# A nanobody at the surface of the RGS14 RGS domain

The starting design was a 121-residue nanobody that had no well-defined position on its target, the RGS domain of mouse regulator of G-protein signaling 14 (RGS14). All structures and binding effects described here were computed, and none was measured.

Target sequence: SFERLLQDPRGLAYFTEFLKKEFSAENVTFWKACERFQQIPASDTKQLAQEAHNIYHEFLSSQALSPVNIDRQAWLSEEVLAQPRPDMFRAQQLQIFNLMKFDSYARFVKSPLYQECL

Starting nanobody: EVQLVESGGGLVQPGGSLRLSCAASGFTFRFYYMSWVRQAPGKGLEWVATINRDGDGTDYVDSVKGRFTISRDNAKKSLYLQMNSLRAEDTAVYYCAKGTPRRGYRSFDYRGQGTLVTVSS

The two are predicted to dock like this:
């Protein structure tokens, strides 16, 4: 399953290479960053603030270096960085997870890279 | 496989207008930001404009702001660039691209063959 693929280091590496060939690797990089972010304790306000800033400006701002494709109703304003929470990116992460699951993964399982991964 | 086919280029006088089109296939078009890039003779690729998934968020290189309009039709899997008030420096081969092209040449490998726009008297 796609969920197991993301948890398996070998499968994830092959899927990441497939995404690089489709110029969509920002999706899995963003997803992984959000997974690590939600593990930060809510009491660790310095780490939350630093990592929220990093994720927002790398993937989500209008000037992002590796922007991900988020629907307008899930856009985050910079104001959210003032009071970060471990779950603040969950809606965006879910959109990108579903994009990968229903678009990229469907092509990946039919690709030569998937055959090499088996 | 991902395919992008540009059309609508041609020869036009300064101050004129052209509308470029790009037909997309082989991927879920509505899931991706789409962009236009261009390559003037003897120059590298230059990002021109980007549009978000729903078409209500756009961004442009400063040199075309107010003159060019990027748009999309998700039902037709098509991307457009309306170019008004064309100038000689707009002469280039125009490519549509999947995604946001701010990260070097390799991020544009999913582009078509391009359509030539020549702005000349």
């Amino acid at each position: 399953s796609f969920e197991r693929l993301l948890q398996d280091p070998r499968g994830l590496a092959y899927f990441t290479e497939f995404l690089k060939k489709e110029f969509s690797a920002e999706n899995v990089t963003f997803w992984k960053a959000c997974e690590r972010f939600q593990q930060i304790p809510a009491s660790d306000t310095k780490q939350l603030a630093q990592e929220a800033h990093n994720i927002y400006h790398e993937f989500l701002s209008s000037q992002a270096l590796s922007p991900v494709n988020i629907d307008r109703q899930a856009w985050l304003s910079e104001e959210v960085l003032a009071q970060p929470r471990p779950d603040m990116f969950r809606a965006q992460q879910l959109q990108i997870f579903n994009l990968m699951k229903f678009d990229s993964y469907a092509r990946f399982v039919k690709s030569p890279l998937y055959q090499e991964c088996l | 496989e991902v395919q992008l086919v540009e059309s609508g280029g041609g020869l036009v006088q300064p101050g004129g207008s052209l509308r470029l089109s790009c037909a997309a296939s082989g991927f879920t078009f509505r899931f991706y930001y789409m962009s236009w890039v261009r390559q003037a003779p003897g120059k590298g690729l230059e990002w021109v404009a980007t549009i978000n998934r729903d078409g209500d968020g756009t961004d442009y290189v400063d040199s075309v702001k107010g003159r060019f309009t990027i748009s999309r039709d998700n039902a037709k899997k098509s991307l457009y660039l309306q170019m008004n008030s064309l100038r000689a420096e707009d002469t280039a081969v125009y490519y549509c691209a999947k995604g946001t092209p701010r990260r070097g040449y390799r991020s544009f490998d999913y582009r078509g063959q391009g359509t030539l726009v020549t702005v000349s008297s």

Residues are numbered sequentially along each chain, not by an antibody scheme. Every mutation was made in the nanobody, and each design was built on and compared with the best one so far, called the template.

## The CDR3 and CDR1 loops

The first design carried S107G in CDR3. With the starting pose unresolved, Ser107 had no identifiable partner on the target. Predicted affinity was unchanged and remained poor. The glycine variant could not be placed reliably either, so any added loop flexibility brought no evident benefit.

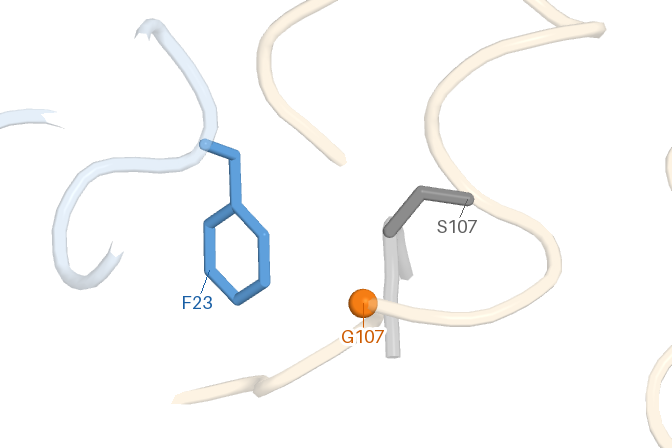
S107G is shown near target Phe23, with the old side chain in gray, the new residue in orange and the target in blue. In every panel, a dashed line is a polar contact in that particular model; only those that persist from model to model count as bonds in the text.

Next, F27H and Y32H replaced two aromatic residues of CDR1, neither of which had assignable contacts. The pair was computed to be neutral. The smaller, more polar histidines left the pose as uncertain as before, and the starting design remained the template.

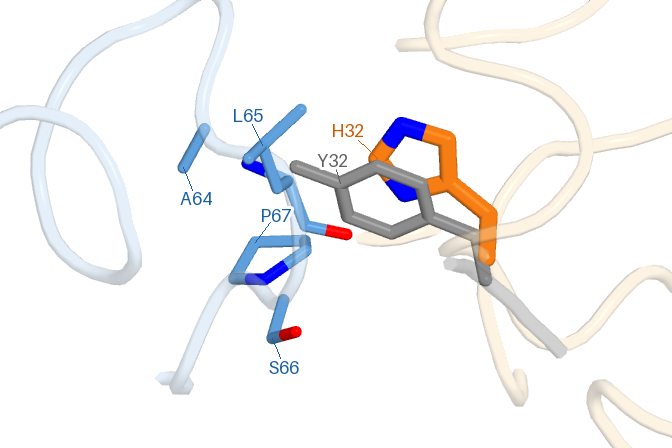
Y32H is shown with target Ala64, Leu65, Ser66 and Pro67, with the old binder laid onto the new pose.

D109N and Y110K removed a negative charge and added a positive one at the end of CDR3, where Asp109 and Tyr110 likewise had no known partners. Predicted affinity was higher, and this design became the template. The nanobody now adopted a defined pose, in which Asn109 rested against target Phe23 and Lys110 made no lasting contact with the target. The shift in charge or the removal of the tyrosine ring may have helped the loop settle, but this design could not separate the two mutations.

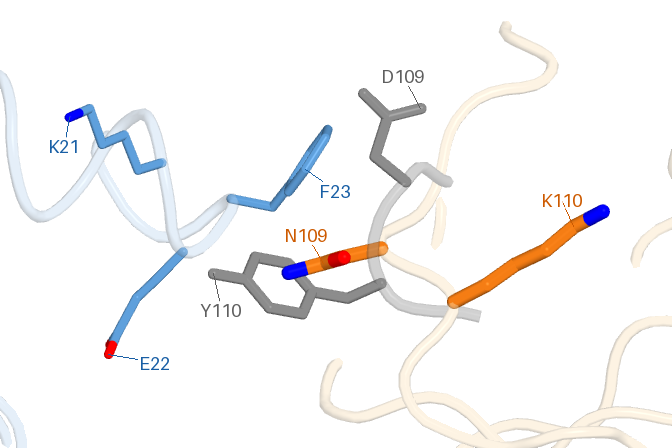
D109N and Y110K are shown with target Lys21, Glu22 and Phe23.

The following design combined D56A in CDR2 with the reversion N109D. In the template, Asp56 formed a salt bridge with target Arg72, and Asn109 lay against target Phe23. The combination was computed to be unfavorable and was dropped. Ala56 had no stable partner, whereas Asp109 still met Phe23. Nanobody Tyr33 also lost a hydrogen bond to target Trp75, although new contacts appeared, including a salt bridge from nanobody Arg53 to target Asp71. A plausible cost was that alanine was too short to engage Arg72, though D56A was not tested alone.

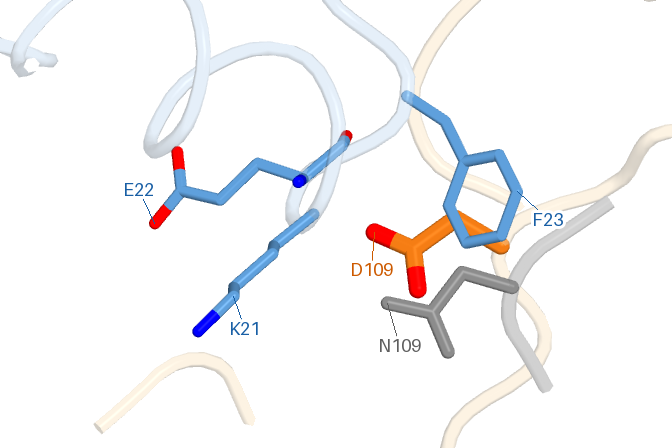
N109D is shown beside target Lys21, Glu22 and Phe23.

F108V shortened a CDR3 residue that only grazed target Phe23. Predicted affinity was far lower, and the template was kept. The valine variant had no reliable pose. So slight a contact did not explain so large a loss, and Phe108 may instead have supported the shape of CDR3 from within the nanobody.

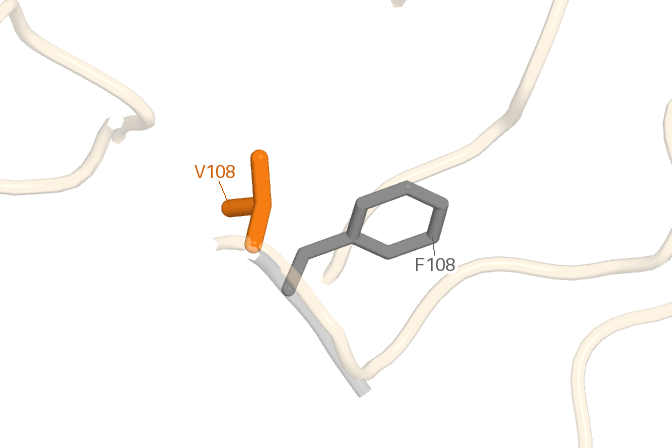
F108V is shown with no target residue close enough to be drawn.

## CDR1 and the target surface around Asp103 and Asn69

F31L and Y32F altered neighboring rings that sat on a helical part of the target. Phe31 lay against target Leu99, Phe102 and Asp103, while Tyr32 touched Leu99 and Asp103 and hydrogen-bonded to the latter. Together the mutations were computed to be strongly unfavorable. The pose became uncertain, and neither was kept. Both looked conservative, but leucine gave up a flat aromatic face and phenylalanine gave up a hydroxyl group, and either loss could have mattered.

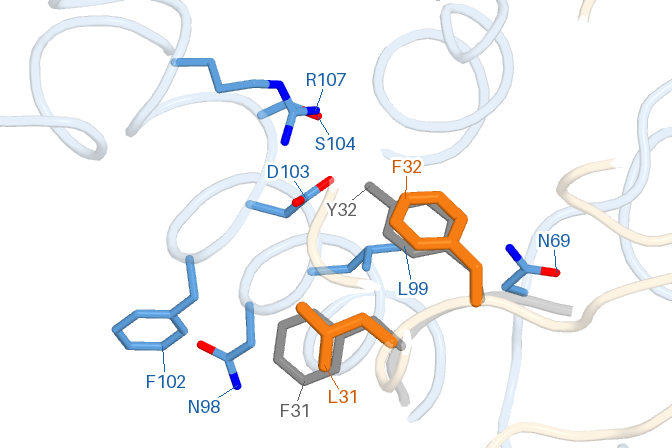
F31L and Y32F are shown with target residues including Leu99, Phe102 and Asp103.

Y32K changed only the tyrosine that contacted target Leu99 and bonded to target Asp103. This design had a much lower predicted affinity than the template and no settled position. Lysine could in principle have paired with the aspartate, but opposite charge was apparently not enough. The site seemed to prefer a rigid ring that covered Leu99 while holding a hydrogen-bond donor in place.

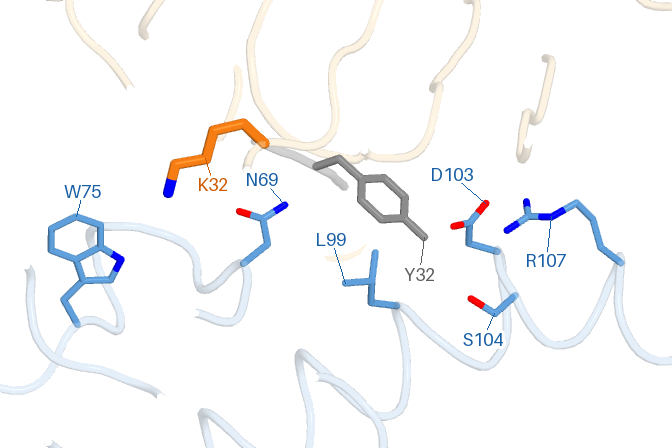
Y32K is shown with target residues including Leu99, Asp103 and Arg107.

Y32L and Y33L replaced that same tyrosine along with its neighbor. Tyr33 lay against target Asn69, bonded to it through its own backbone, and also hydrogen-bonded to the backbone of target Ile70 and to target Trp75. The double mutation was computed to be highly unfavorable and was discarded. No dependable pose remained. Leucine preserved hydrophobic character, which suggested that ring shape or hydrogen bonding was needed at one or both positions.

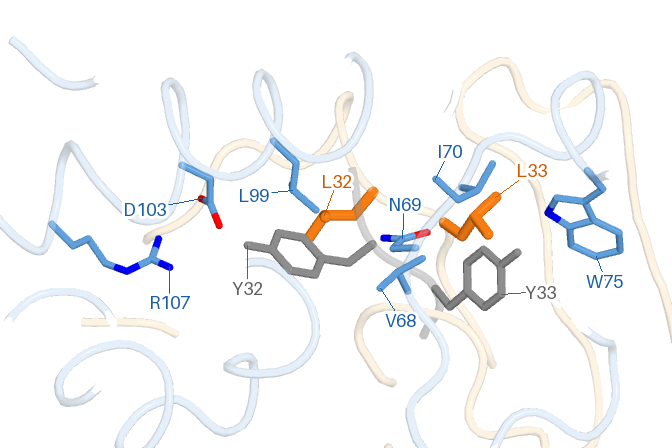
Y32L and Y33L are shown with target residues including Asn69, Ile70, Leu99 and Asp103.

Another design paired Y33I with N109D, changing the tyrosine on the target's Asn69 loop and the asparagine beside target Phe23. Predicted affinity was far lower, so the template stood. The nanobody again could not be placed with confidence. Isoleucine has neither the reach nor the hydroxyl of tyrosine, which made it the likelier cause, although the pairing left that unproven.

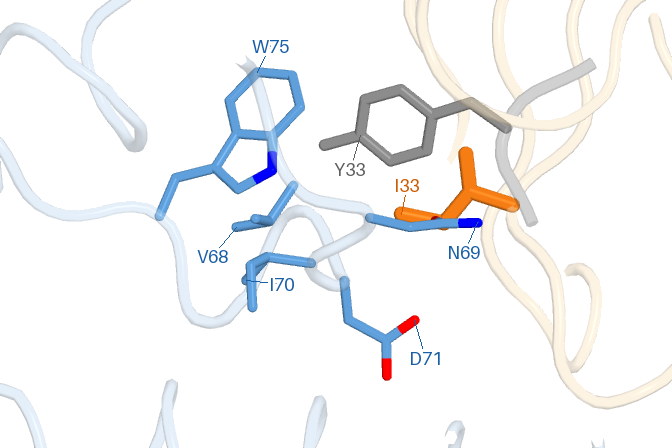
Y33I is shown with target Val68, Asn69, Ile70, Asp71 and Trp75.

## The flanks at target Phe23, Arg107 and Trp75

S107V returned to CDR3, where Ser107 now made a glancing contact with target Phe23. The mutation was computed to be very unfavorable and was not retained. The defined pose was lost, a result that the serine's contacts did not account for. A branched, nonpolar side chain may have crowded the loop or changed its backbone preferences.

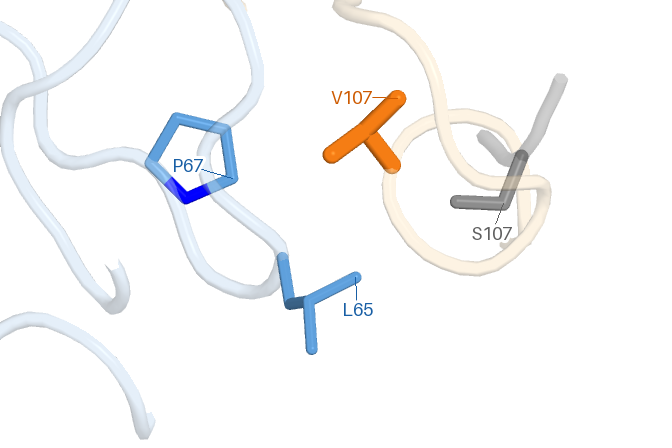
S107V is shown with target Leu65 and Pro67, with the old binder superimposed on the new pose.

G26K and N52W enlarged residues in CDR1 and CDR2. The backbone of Gly26 had hydrogen-bonded to target Arg107, and Asn52 had rested on target Trp75. Predicted affinity was higher, and both mutations entered the template. Lys26 only brushed Arg107, while Trp52 lay against target Arg72. In addition, nanobody Arg53 gained a salt bridge with target Asp71, and nanobody Thr100 came against target Pro67. An indole ring suits an arginine neighbor because it offers a broad, electron-rich face. That was a reasonable explanation for the gain, but a contribution from Lys26 could not be excluded.

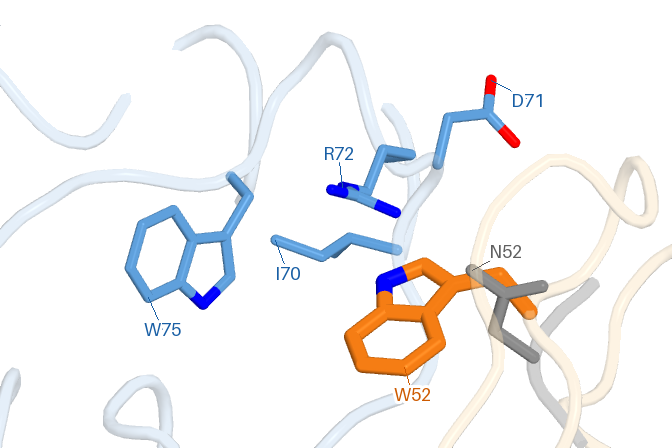
N52W is shown with target Ile70, Asp71, Arg72 and Trp75.

## The target loop from Gln63 to Asp71

R103Q removed a positive charge from CDR3. Nanobody Arg103 had hydrogen-bonded to both the side chain and the backbone of target Gln63, and lay along Gln63 and Ala64. The mutation was computed to be unfavorable, so arginine stayed. Gln103 engaged a different stretch of the target loop, touching Pro67 and bonding to its backbone and to Asn69. Contacts shifted elsewhere too: nanobody Phe31 left target Asp103 and met Asn98, and nanobody Arg53 lost a hydrogen bond to target Gln95. The longer arginine probably held the Gln63 end of the loop in a way that the new bonds could not replace.

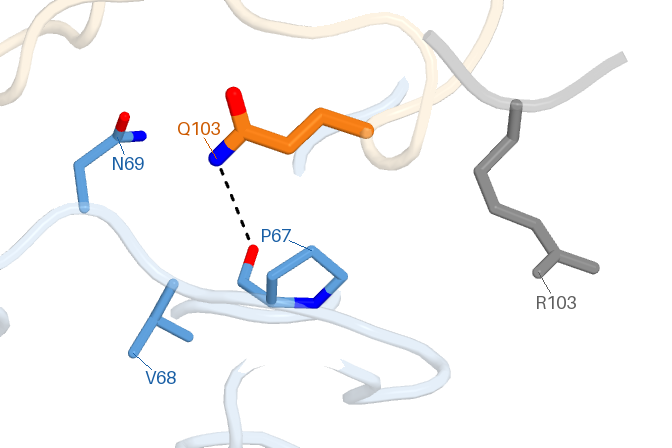
R103Q is shown with target Pro67, Val68 and Asn69, with the old binder overlaid on the new pose.

Y33A removed the ring of Tyr33, which in this template lay against target Asn69 and bonded to the backbone of target Ile70. Predicted affinity was much lower, and the mutation was rejected. A pose survived, as did the hydrogen bond from the backbone of residue 33 to Asn69, but the side-chain contacts were gone. Among other shifts, nanobody Arg102 gained bonds to target Gln63, while Arg103 lost its bond to that side chain. This single mutation showed that the tyrosine side chain mattered in the model, probably because it supplied packing and a polar contact together.

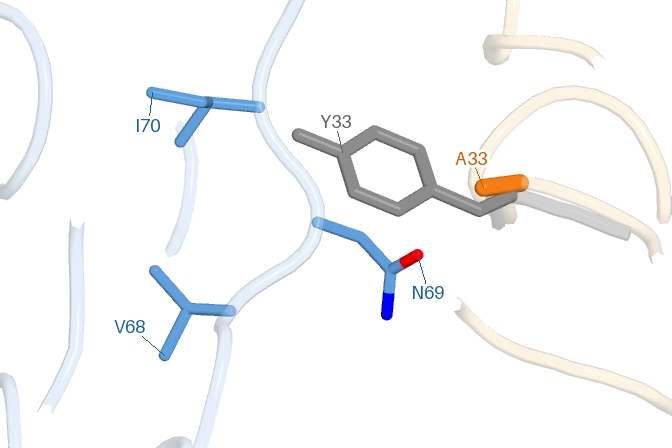
Y33A is shown with target Val68, Asn69 and Ile70.

## Side chains facing target Phe23, Leu99 and Arg72

N109D was then made alone, at the asparagine that contacted target Phe23. It was computed to be slightly favorable and was carried forward. Asp109 kept the same contact, and nanobody Arg103 lost a hydrogen bond to target Gln63, so the contacts did not explain the small gain. The result suggested that D56A and Y33I had caused the losses in the earlier pairs with N109D. It also hinted that Y110K had mattered more than D109N in establishing the pose, although the template had changed since then.

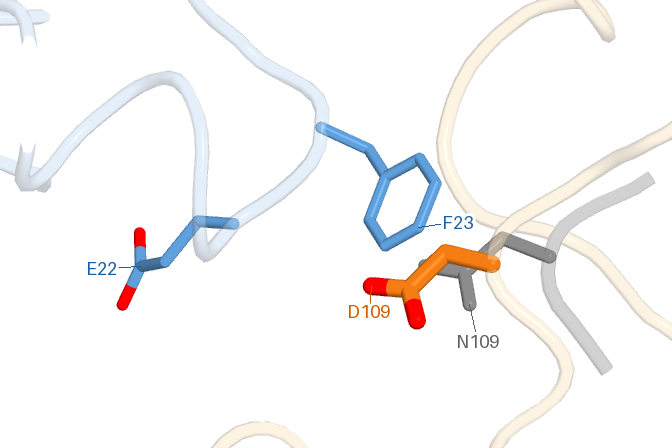
N109D is shown with target Glu22 and Phe23.

F31L, also made alone, replaced the ring that spanned target Leu99, Phe102 and Asp103. Predicted affinity was lower, and phenylalanine was retained. Of those partners, Leu31 reached only Leu99. Nanobody Tyr33 gained contact with target Val68, while nanobody Arg53 lost its packing against target Asp71. Leucine was presumably too small to cover this helical patch as the ring had.

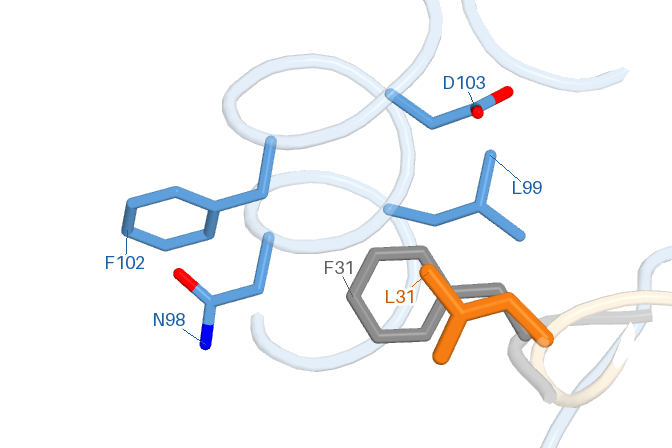
F31L is shown with target Asn98, Leu99, Phe102 and Asp103.

D56W placed a large aromatic residue in CDR2. In this template, Asp56 touched target Arg72 and hydrogen-bonded to it through its own backbone, without the earlier salt bridge. The mutation was computed to be favorable and was adopted. Trp56 lay against both Arg72 and Trp75 of the target. Nanobody Arg53 lost its salt bridge with target Asp71, but nanobody Asp54 also no longer sat close to that like charge. Broader packing, perhaps helped by reduced repulsion, likely outweighed the lost bonds. This reading fitted the earlier alanine, which had removed the charge without supplying any surface in return.

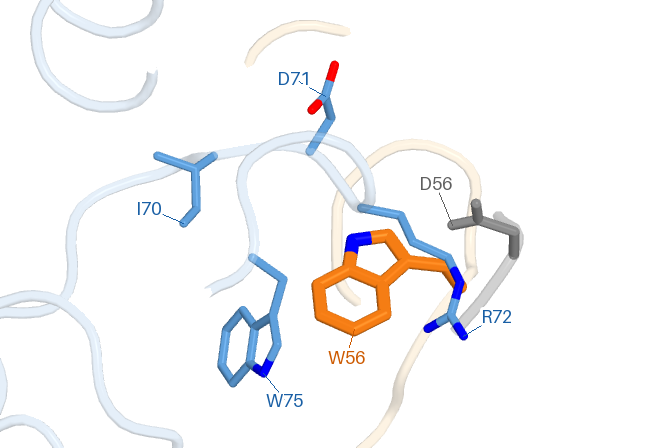
D56W is shown with target Ile70, Asp71, Arg72 and Trp75.

## The whole interface

The design that added D56W was the best overall. It differed from the start by G26K, N52W, D56W and Y110K, with position 109 back at aspartate. Its predicted affinity was far higher than that of the starting design, although the modelled interface was only moderately certain.

Final nanobody: EVQLVESGGGLVQPGGSLRLSCAASKFTFRFYYMSWVRQAPGKGLEWVATIWRDGWGTDYVDSVKGRFTISRDNAKKSLYLQMNSLRAEDTAVYYCAKGTPRRGYRSFDKRGQGTLVTVSS

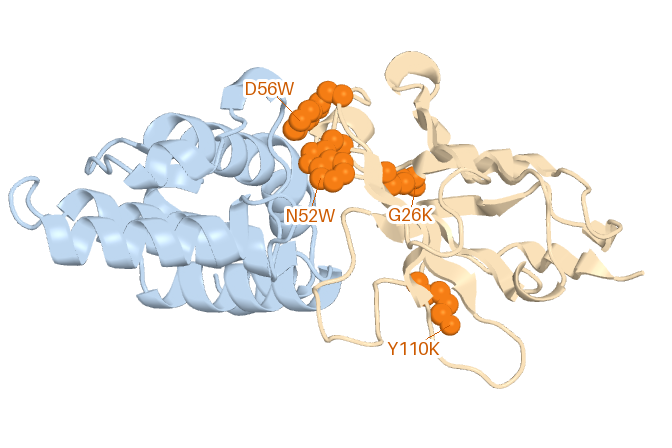
The final complex is shown with the target in pale blue, the binder in pale orange and the side chains that differ from the start as orange spheres.

The predictions favored a binder with aromatic residues at the center of its interface. In CDR1, Phe31 and Tyr32 covered target Leu99 and Asp103, with Tyr32 and Thr28 hydrogen-bonding to the aspartate. Tyr33 lay along target Val68 and Asn69 and bonded to the backbone of that loop. In CDR2, large rings suited the patch around target Arg72 and Trp75: in the final model Trp56 contacted both, and Trp52 rested on Trp75.

Along the target loop, the predictions favored a long hydrogen-bond donor at nanobody position 103, where arginine reached target Gln63 and Leu65. Nanobody Arg53, Thr100 and Arg102 also contacted this loop, though they were never varied. Position 109 accepted aspartate or asparagine against target Phe23, with a slight computed preference for aspartate.

The predictions argued against replacing the rings at nanobody positions 31 to 33 with aliphatic side chains, putting lysine at 32, or shortening Arg103 to glutamine, and less certainly against alanine at 56. They also strongly disfavored valine in place of Ser107 or Phe108, two residues that hardly met the target yet appeared to be needed to keep the binder in position.